The chemical problem at this site on the 5-formyltetrahydrofolate cyclo-ligase from Ligilactobacillus was how to cover a largely helical patch of aliphatic and aromatic side chains while accommodating the charged and polar groups among them. No binding was tested at the bench: the structures and outcomes here all came from computation.

Target sequence: MEKKQIRQVQLQKLGQAANSWAKTAQELDLYQQLLQTPEWQAAQSVGLVLSEKVEIDTKPLILAAQSQGKKVGVPKTYPDFQMEFIYLEKTTEIIRTKFGVLEPKDGQIIPKDQLDLIIVPGLLFTKQGDRVSFGGGFYDRYLQDYPGHTIALAEDLRLTNQIIWPVETTDIQIHKILTVGD

Starting binder sequence: SKEEVLKELAEIFMERLKARGADYPSGDDNSEVSPIFRRLKRFLSAILGENFDDISLEDLLRLAEQ

Predicted complex (target, then binder):
């Protein structure tokens, strides 16, 4: 099955569950696990998406990071599939691109070597760290030379036991996948 | 401040409870804690460094609506 087909099917499944109590309960479980990781506890800076729609809701995590004195970087896209994390401050203006994605209008870039942890978004994960993205390959490109930690949060619908998509040589495995517990 | 963070988190989660037709009974501050509400209290305690076992759903709703 091609990644485009997998994304379409997965987006429909996630959309049907996006506002369910089951998703909220799983998100809270995943947040608790994340906060207890040594990566989160040690991080002075964390990369987090400005989540929407079917994504794991990152707003509580942004607030948690800020309340713990961590810098939060949020992604901004640039031409040629480039991405940077922009330091999120009270003065940061958030815009919606013509493709519907929220991002900061401008701001200070947090360099890769100063970004301790990135919470990586995705439509589908394996426990081994494989990922199907929303498309575009921005994280795969960014992560090629990223020296920090990567963690993904996978509720049940976002987790699969087997790779059902073609894995490309440029696909980056996520260091740690948090899943809803037994 | 801790108060501001608590208010913002309450707004996020109470908006979900209201919008999704949450059927949490009023006055459940002495009753069985639902898995979602228990997990929310634990998350709040972890972020704010305080114990929130005794906060009621009504308290969170009131806070979110300030």
């Amino acid at each position: 099955m091609e990644k485009k087909q997998i994304r379409q099917v997965q987006l429909q499944k996630l959309g049907q569950a996006a506002n369910s109590w089951a998703k909220t309960a799983q998100e809270l479980d995943l947040y608790q696990q994340l906060l207890q990781t040594p990566e989160w506890q040690a991080a002075q800076s964390v990369g987090l998406v400005l989540s929407e729609k079917v994504e794991i809701d990152t707003k509580p995590l942004i607030l948690a990071a800020q309340s713990q004195g961590k810098k939060v970087g949020v992604p901004k896209t640039y031409p040629d599939f480039q991405m940077e994390f922009i330091y999120l401050e009270k003065t940061t203006e958030i815009i919606r691109t013509k493709f519907g994605v929220l991002e900061p209008k401008d701001g200070q870039i947090i360099p890769k070597d100063q970004l301790d942890l990135i919470i990586v978004p995705g439509l589908l994960f394996t426990k081994q760290g494989d990922r199907v993205s929303f498309g575009g390959g921005f994280y795969d490109r960014y992560l090629q030379d990223y020296p920090g930690h990567t963690i993904a949060l996978a509720e049940d619908l976002r987790l699969t036991n087997q790779i059902i998509w073609p894995v490309e040589t440029t696909d980056i495995q996520i260091h740690k996948i948090l899943t809803v517990g037994d | 401040s801790k108060e501001e963070v608590l208010k913002e988190l309450a707004e996020i989660f109470m908006e979900r409870l209201k919008a999704r037709g949450a059927d949490y009974p009023s006055g459940d501050d002495n009753s069985e804690v639902s898995p979602i509400f228990r997990r929310l209290k634990r998350f709040l305690s972890a972020i704010l460094g305080e114990n929130f076992d005794d906060i009621s759903l009504e308290d969170l709703l009131r806070l979110a609506e300030q």

The 66-residue minibinder presented two helices. From the first, L9 and F13 met target P60, L17 and R20 lay against target W21, and R16 formed salt bridges with target E27 and D57. From the second, R39, L40 and F43 gathered around target L28. Each design introduced replacements into the binder that had fared best so far, called the reference, and was compared with it.

## Design 1

L9→K + R16→D + I36→V + R39→K was predicted to bind much more weakly than the starting binder. K9 lost leucine's hold on target P60 and only grazed L63. D16 paired with target K59 but gave up arginine's salt bridges and put a negative charge near D57. V36 still met target W21 and A25, while K39 traded a hydrogen bond to the target's A25 backbone for a salt bridge with D29. Lost packing and charge repulsion were plausible causes, though neither was isolated.

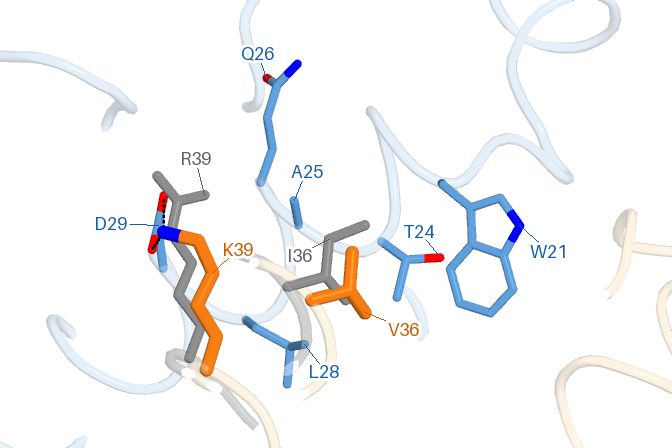
R39→K and I36→V near target W21, A25, L28 and D29, with old side chains gray, new ones orange and target residues blue. The close-ups each come from a single predicted structure, whose polar contacts are dashed; the text goes by what most predictions agree on, which may be fewer bonds.

## Design 2

With E8→M + R16→Y + R20→H + I36→M, predicted binding was far weaker. The binder could not be placed reliably, so its new contacts were unknown. Tyrosine could not reproduce R16's salt bridges, and histidine had less reach than R20, which had hydrogen-bonded to the target's N19 backbone, but blame remained uncertain.

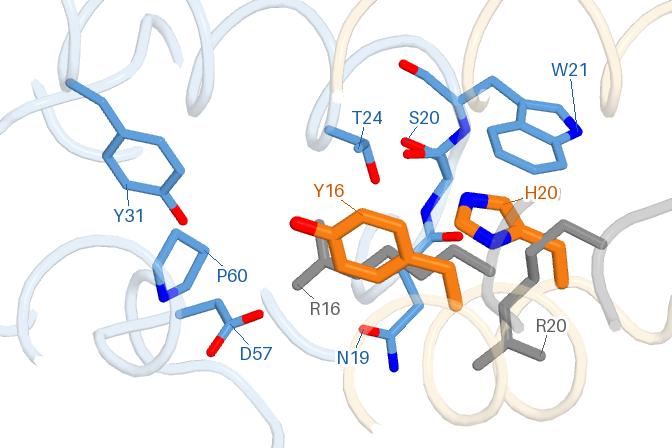
R20→H and R16→Y with target N19, W21 and D57.

## Design 3

I36→T was predicted to bind more tightly and became the reference. The smaller, more polar threonine rested on target W21 and A25 in the second helix's interface, just as isoleucine had. Binder R16 gained contact with target W21, while V5 left target S67 and R20 left target N19. These shifts did not clearly explain the gain, but position 36 evidently needed no large hydrophobe.

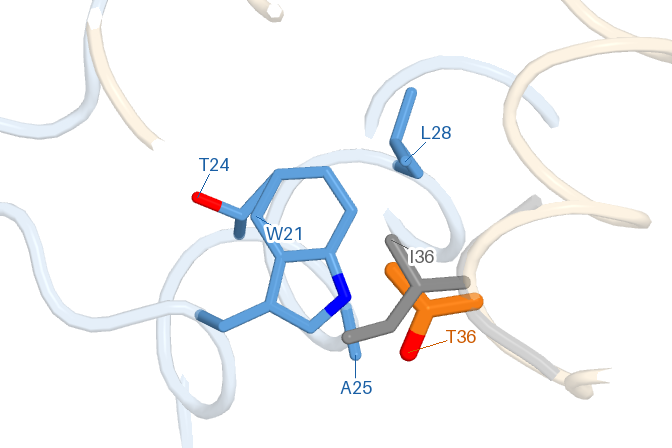
I36→T beside target W21 and A25.

## Design 4

M14→V + R39→K left predicted binding about the same, and neither was kept. Neither residue at position 14 made lasting contact with the target. K39 stayed against target L28 without arginine's hydrogen bond to the A25 backbone, suggesting that this bond was dispensable.

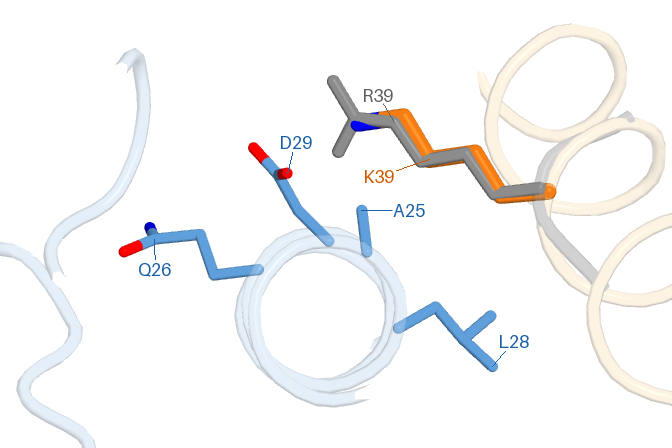
R39→K near target A25, L28 and D29.

## Design 5

I12→E + F43→V made little difference to predicted binding and was set aside. E12 retained isoleucine's contacts with target K59 and P60 but approached the like-charged D57. V43 still reached target L28 and Y31, though no longer L35 or P60. New contacts from binder R39 to target D29, and a backbone hydrogen bond between binder I47 and target S67, may have compensated.

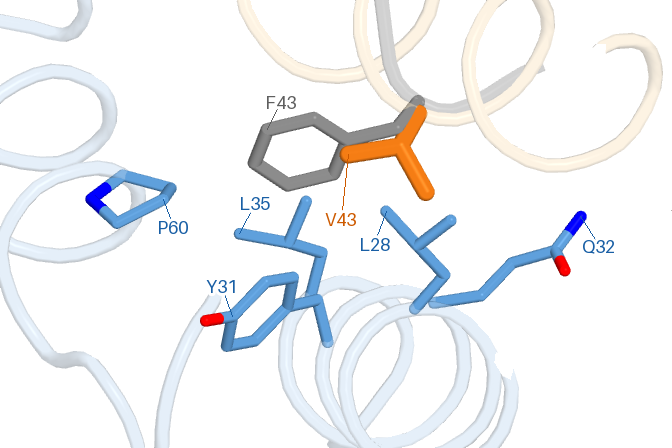
F43→V among target L28, Y31, L35 and P60.

## Design 6

For R16→K + I47→V, the prediction was tighter binding, and both were carried forward. K16 preserved the salt bridges to target E27 and D57 and the contact with W21, shedding the hydrogen bond to T24. V47, in the second helix, still lay on target A64. Binder V5 regained target S67, and R20 recovered its bond to the target's N19 backbone. Slimmer side chains may have let the helices settle, but the credit could not be divided.

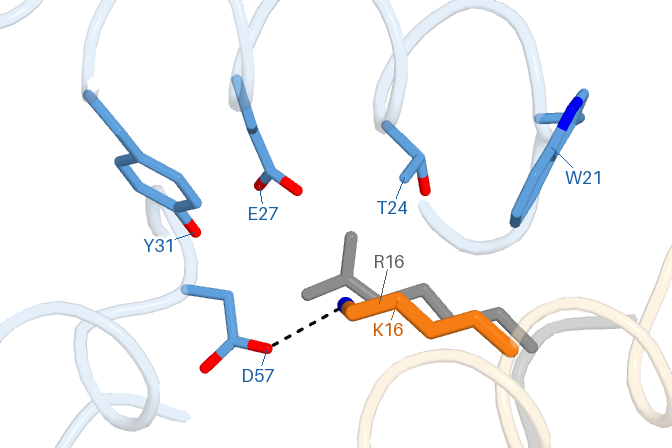
R16→K with target W21, T24, E27 and D57.

## Design 7

Y24→F + R39→Y + F43→R + A46→L was predicted to bind far more weakly, and no dependable pose emerged. In the reference, Y24 had touched target W21 from the loop, R39 had met target L28 and D29, and A46 had only brushed the surface. F43 had sat among target L28, Y31, L35 and P60, so a charge in that nonpolar setting was one likely liability.

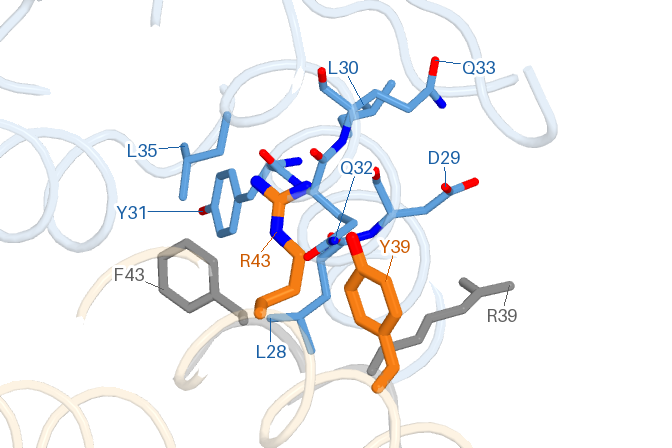
F43→R and R39→Y, laid onto the earlier design's pose, near target L28, D29, Y31 and L35.

## Design 8

T36→F + R39→K + L40→Y + V47→Y brought much weaker predicted binding. F36 and Y40 kept their predecessors' partners, and Y47 added packing on target L35 and a hydrogen bond to S67. However, K39 touched only target A25, and binder F13 lost target T24 and L28. The added rings on the second helix may have crowded the interface, displacing the first helix.

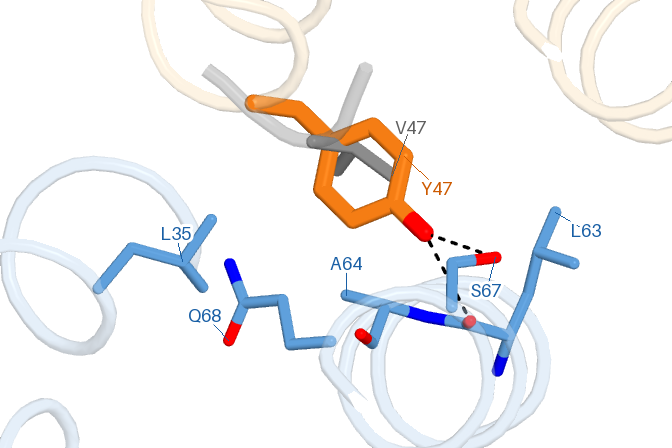
V47→Y near target L35, A64 and S67.

## Design 9

E32→D was predicted to bind about as tightly as the reference and was not retained. This shortened a side chain in the binder's loop without altering its charge, and neither version engaged the target consistently.

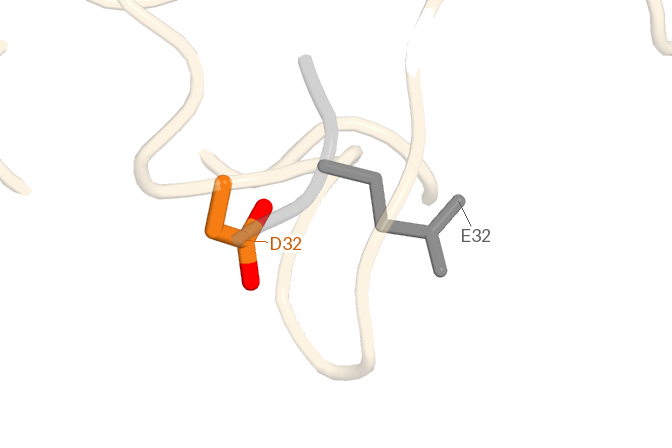
E32→D, with the old binder laid onto the new pose and no target residue close enough to draw.

## Design 10

After F13→Y, predicted binding was essentially unchanged, so phenylalanine stayed. Both rings lay against target T24, L28 and P60, and the added hydroxyl found no hydrogen-bond partner on the target.

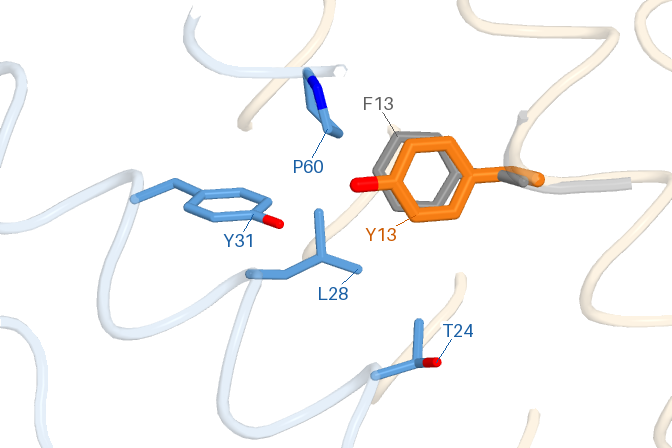
F13→Y among target T24, L28, Y31 and P60.

## Design 11

R20→V neither tightened nor weakened predicted binding appreciably, and the reference stood. Valine lost the hydrogen bond to the target's N19 backbone but still covered S20 and W21. Neither that bond nor arginine's charge appeared essential.

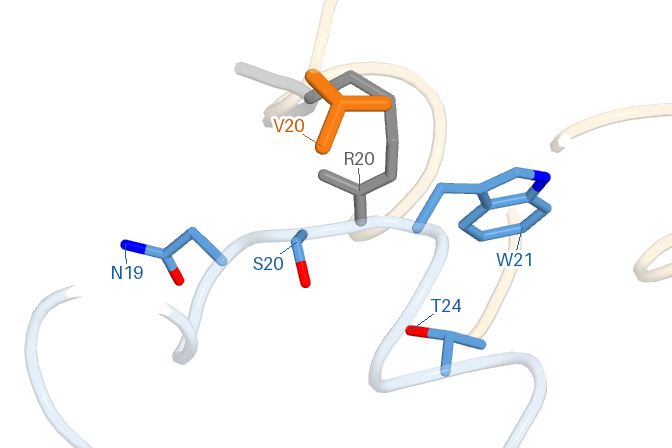
R20→V beside target N19, S20 and W21.

## Design 12

F13→Y + A46→S was also predicted to bind much like the reference and was dropped. Y13 kept the usual ring contacts, while S46 hydrogen-bonded to target Q32, which alanine had scarcely reached. Binder R42 also settled on target Q32, and binder D23 on target W21. The new hydrogen bond may merely have replaced one with water.

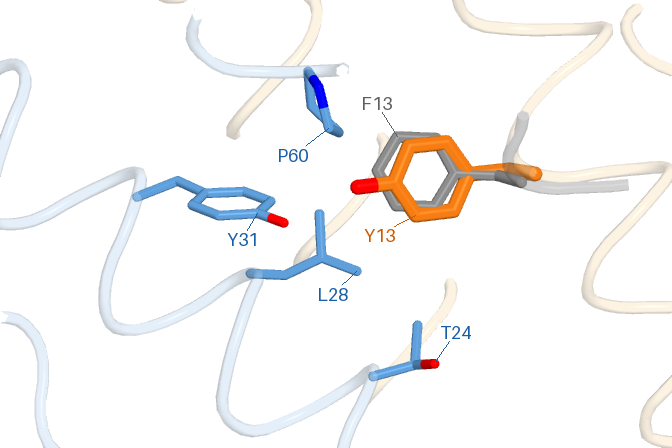
F13→Y near target T24, L28 and P60.

## Design 13

E3→A + V5→T + F13→Y + R20→L produced no clear change in predicted binding, and none was adopted. Position 3 remained clear of the target, T5 touched target S67 as valine had, and Y13 packed as before. L20 retained target W21 while losing N19 and S20, again suggesting that nonpolar contact sufficed there.

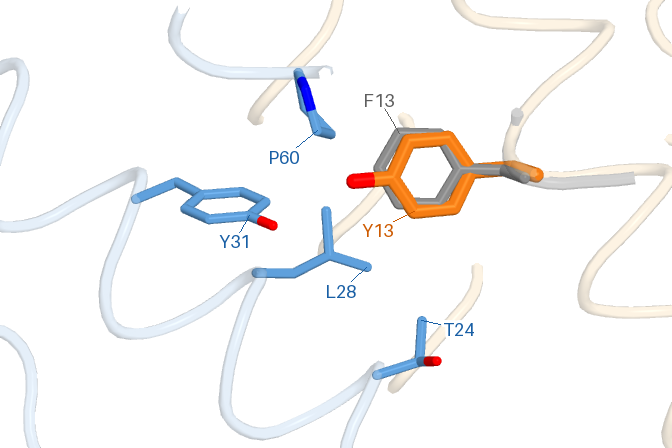
F13→Y with target T24, L28, Y31 and P60.

## Design 14

With T36→M + R42→H, predicted binding held level and the reference remained. The longer methionine kept target W21 and exchanged A25 for T24 and L28, while H42, like arginine, only skimmed target Q32. Methionine's tolerance here suggested that it had not caused the loss in design 2 by itself.

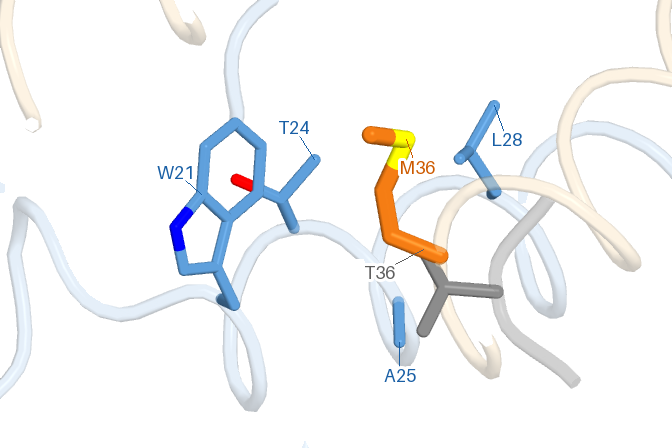
T36→M near target W21, T24, A25 and L28.

## Design 15

L9→Y + V47→T was predicted to bind about equally well and was not taken forward. Y9 preserved packing on target P60 and L63 and added hydrogen bonds to the backbone at P60 and A64. T47 shifted from target A64 to L35. Meanwhile, binder F13 lost target T24 and P60, and F43 lost target L35, so gains and losses may have cancelled.

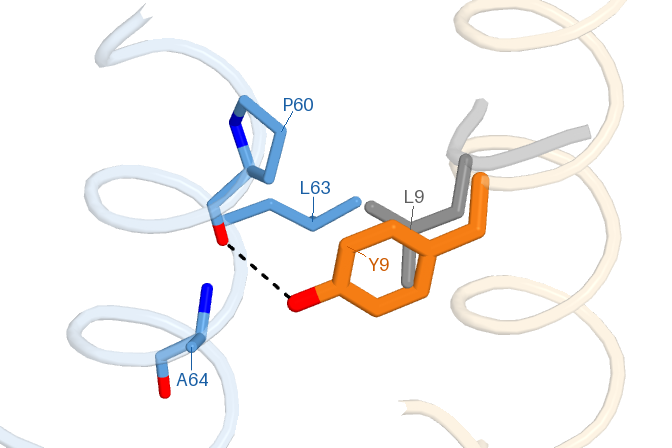
L9→Y beside target P60, L63 and A64.

## Design 16

V5→T + E32→D + V33→L + V47→A was predicted to bind more tightly and became the reference. T5 lay on target L63 rather than S67, while D32 and L33 in the loop had no stable target contact. A47 kept target A64 and gained a backbone hydrogen bond with target Q68. Binder F13 now reached target Y31, F43 reached target A64, and A46 reached target L35. The small alanine may have allowed a closer approach, although it was never tried alone.

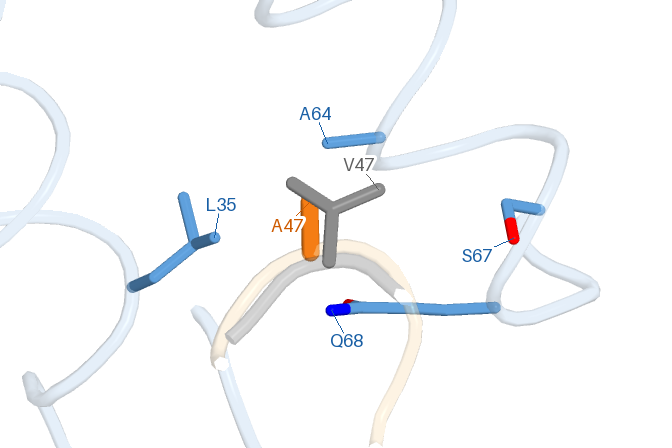
V47→A near target L35, A64, S67 and Q68.

## Design 17

R39→K on its own left predicted binding roughly where it was, and arginine was kept. Lysine stayed on target L28 but lost the contact with D29 and the hydrogen bond to the A25 backbone. This suggested that other replacements had driven the losses in designs 1 and 8.

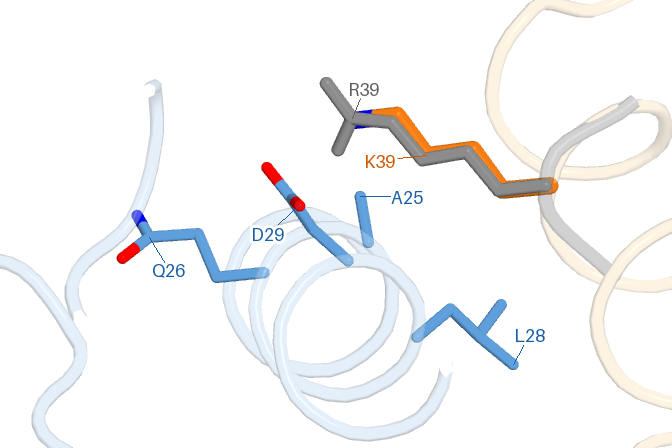
R39→K with target A25, L28 and D29.

## What the predictions favored

Design 16 was the best overall, with a confidently modelled interface, and was predicted to bind much more tightly than the start. It carried V5→T + R16→K + E32→D + V33→L + I36→T + I47→A.

Final sequence: SKEETLKELAEIFMEKLKARGADYPSGDDNSDLSPTFRRLKRFLSAALGENFDDISLEDLLRLAEQ

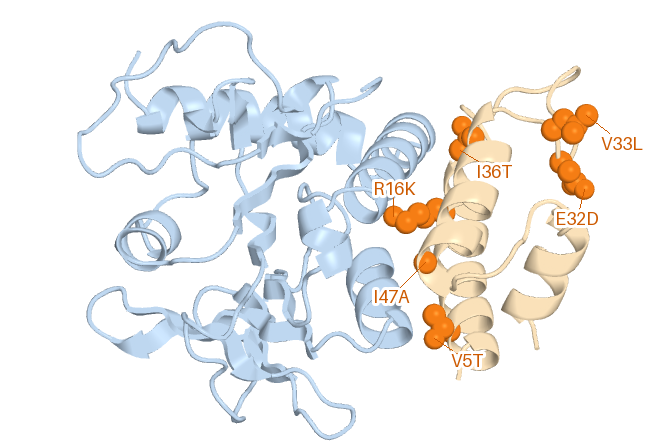
The whole final complex, with the target pale blue, the binder pale orange and side chains that differ from the start as orange spheres.

The predictions favored a nonpolar core, with binder L9, F13, L40 and F43 covering the target patch around L28, Y31, P60 and L63. Tyrosine was tolerated at 9 and 13, as was valine at 43 alongside another replacement. They also favored a positive side chain at 16 facing target D57, and cover for target W21 from L17, threonine at 36 and either arginine or an aliphatic residue at 20. A small residue at 47 appeared to suit target A64, and either arginine or lysine served at 39.

Extra side-chain hydrogen bonds brought no clear predicted benefit. The features to avoid, each inferred from combined replacements, were a charge at 9 or 43, loss of the positive charge at 16, and several added aromatic rings along the second helix.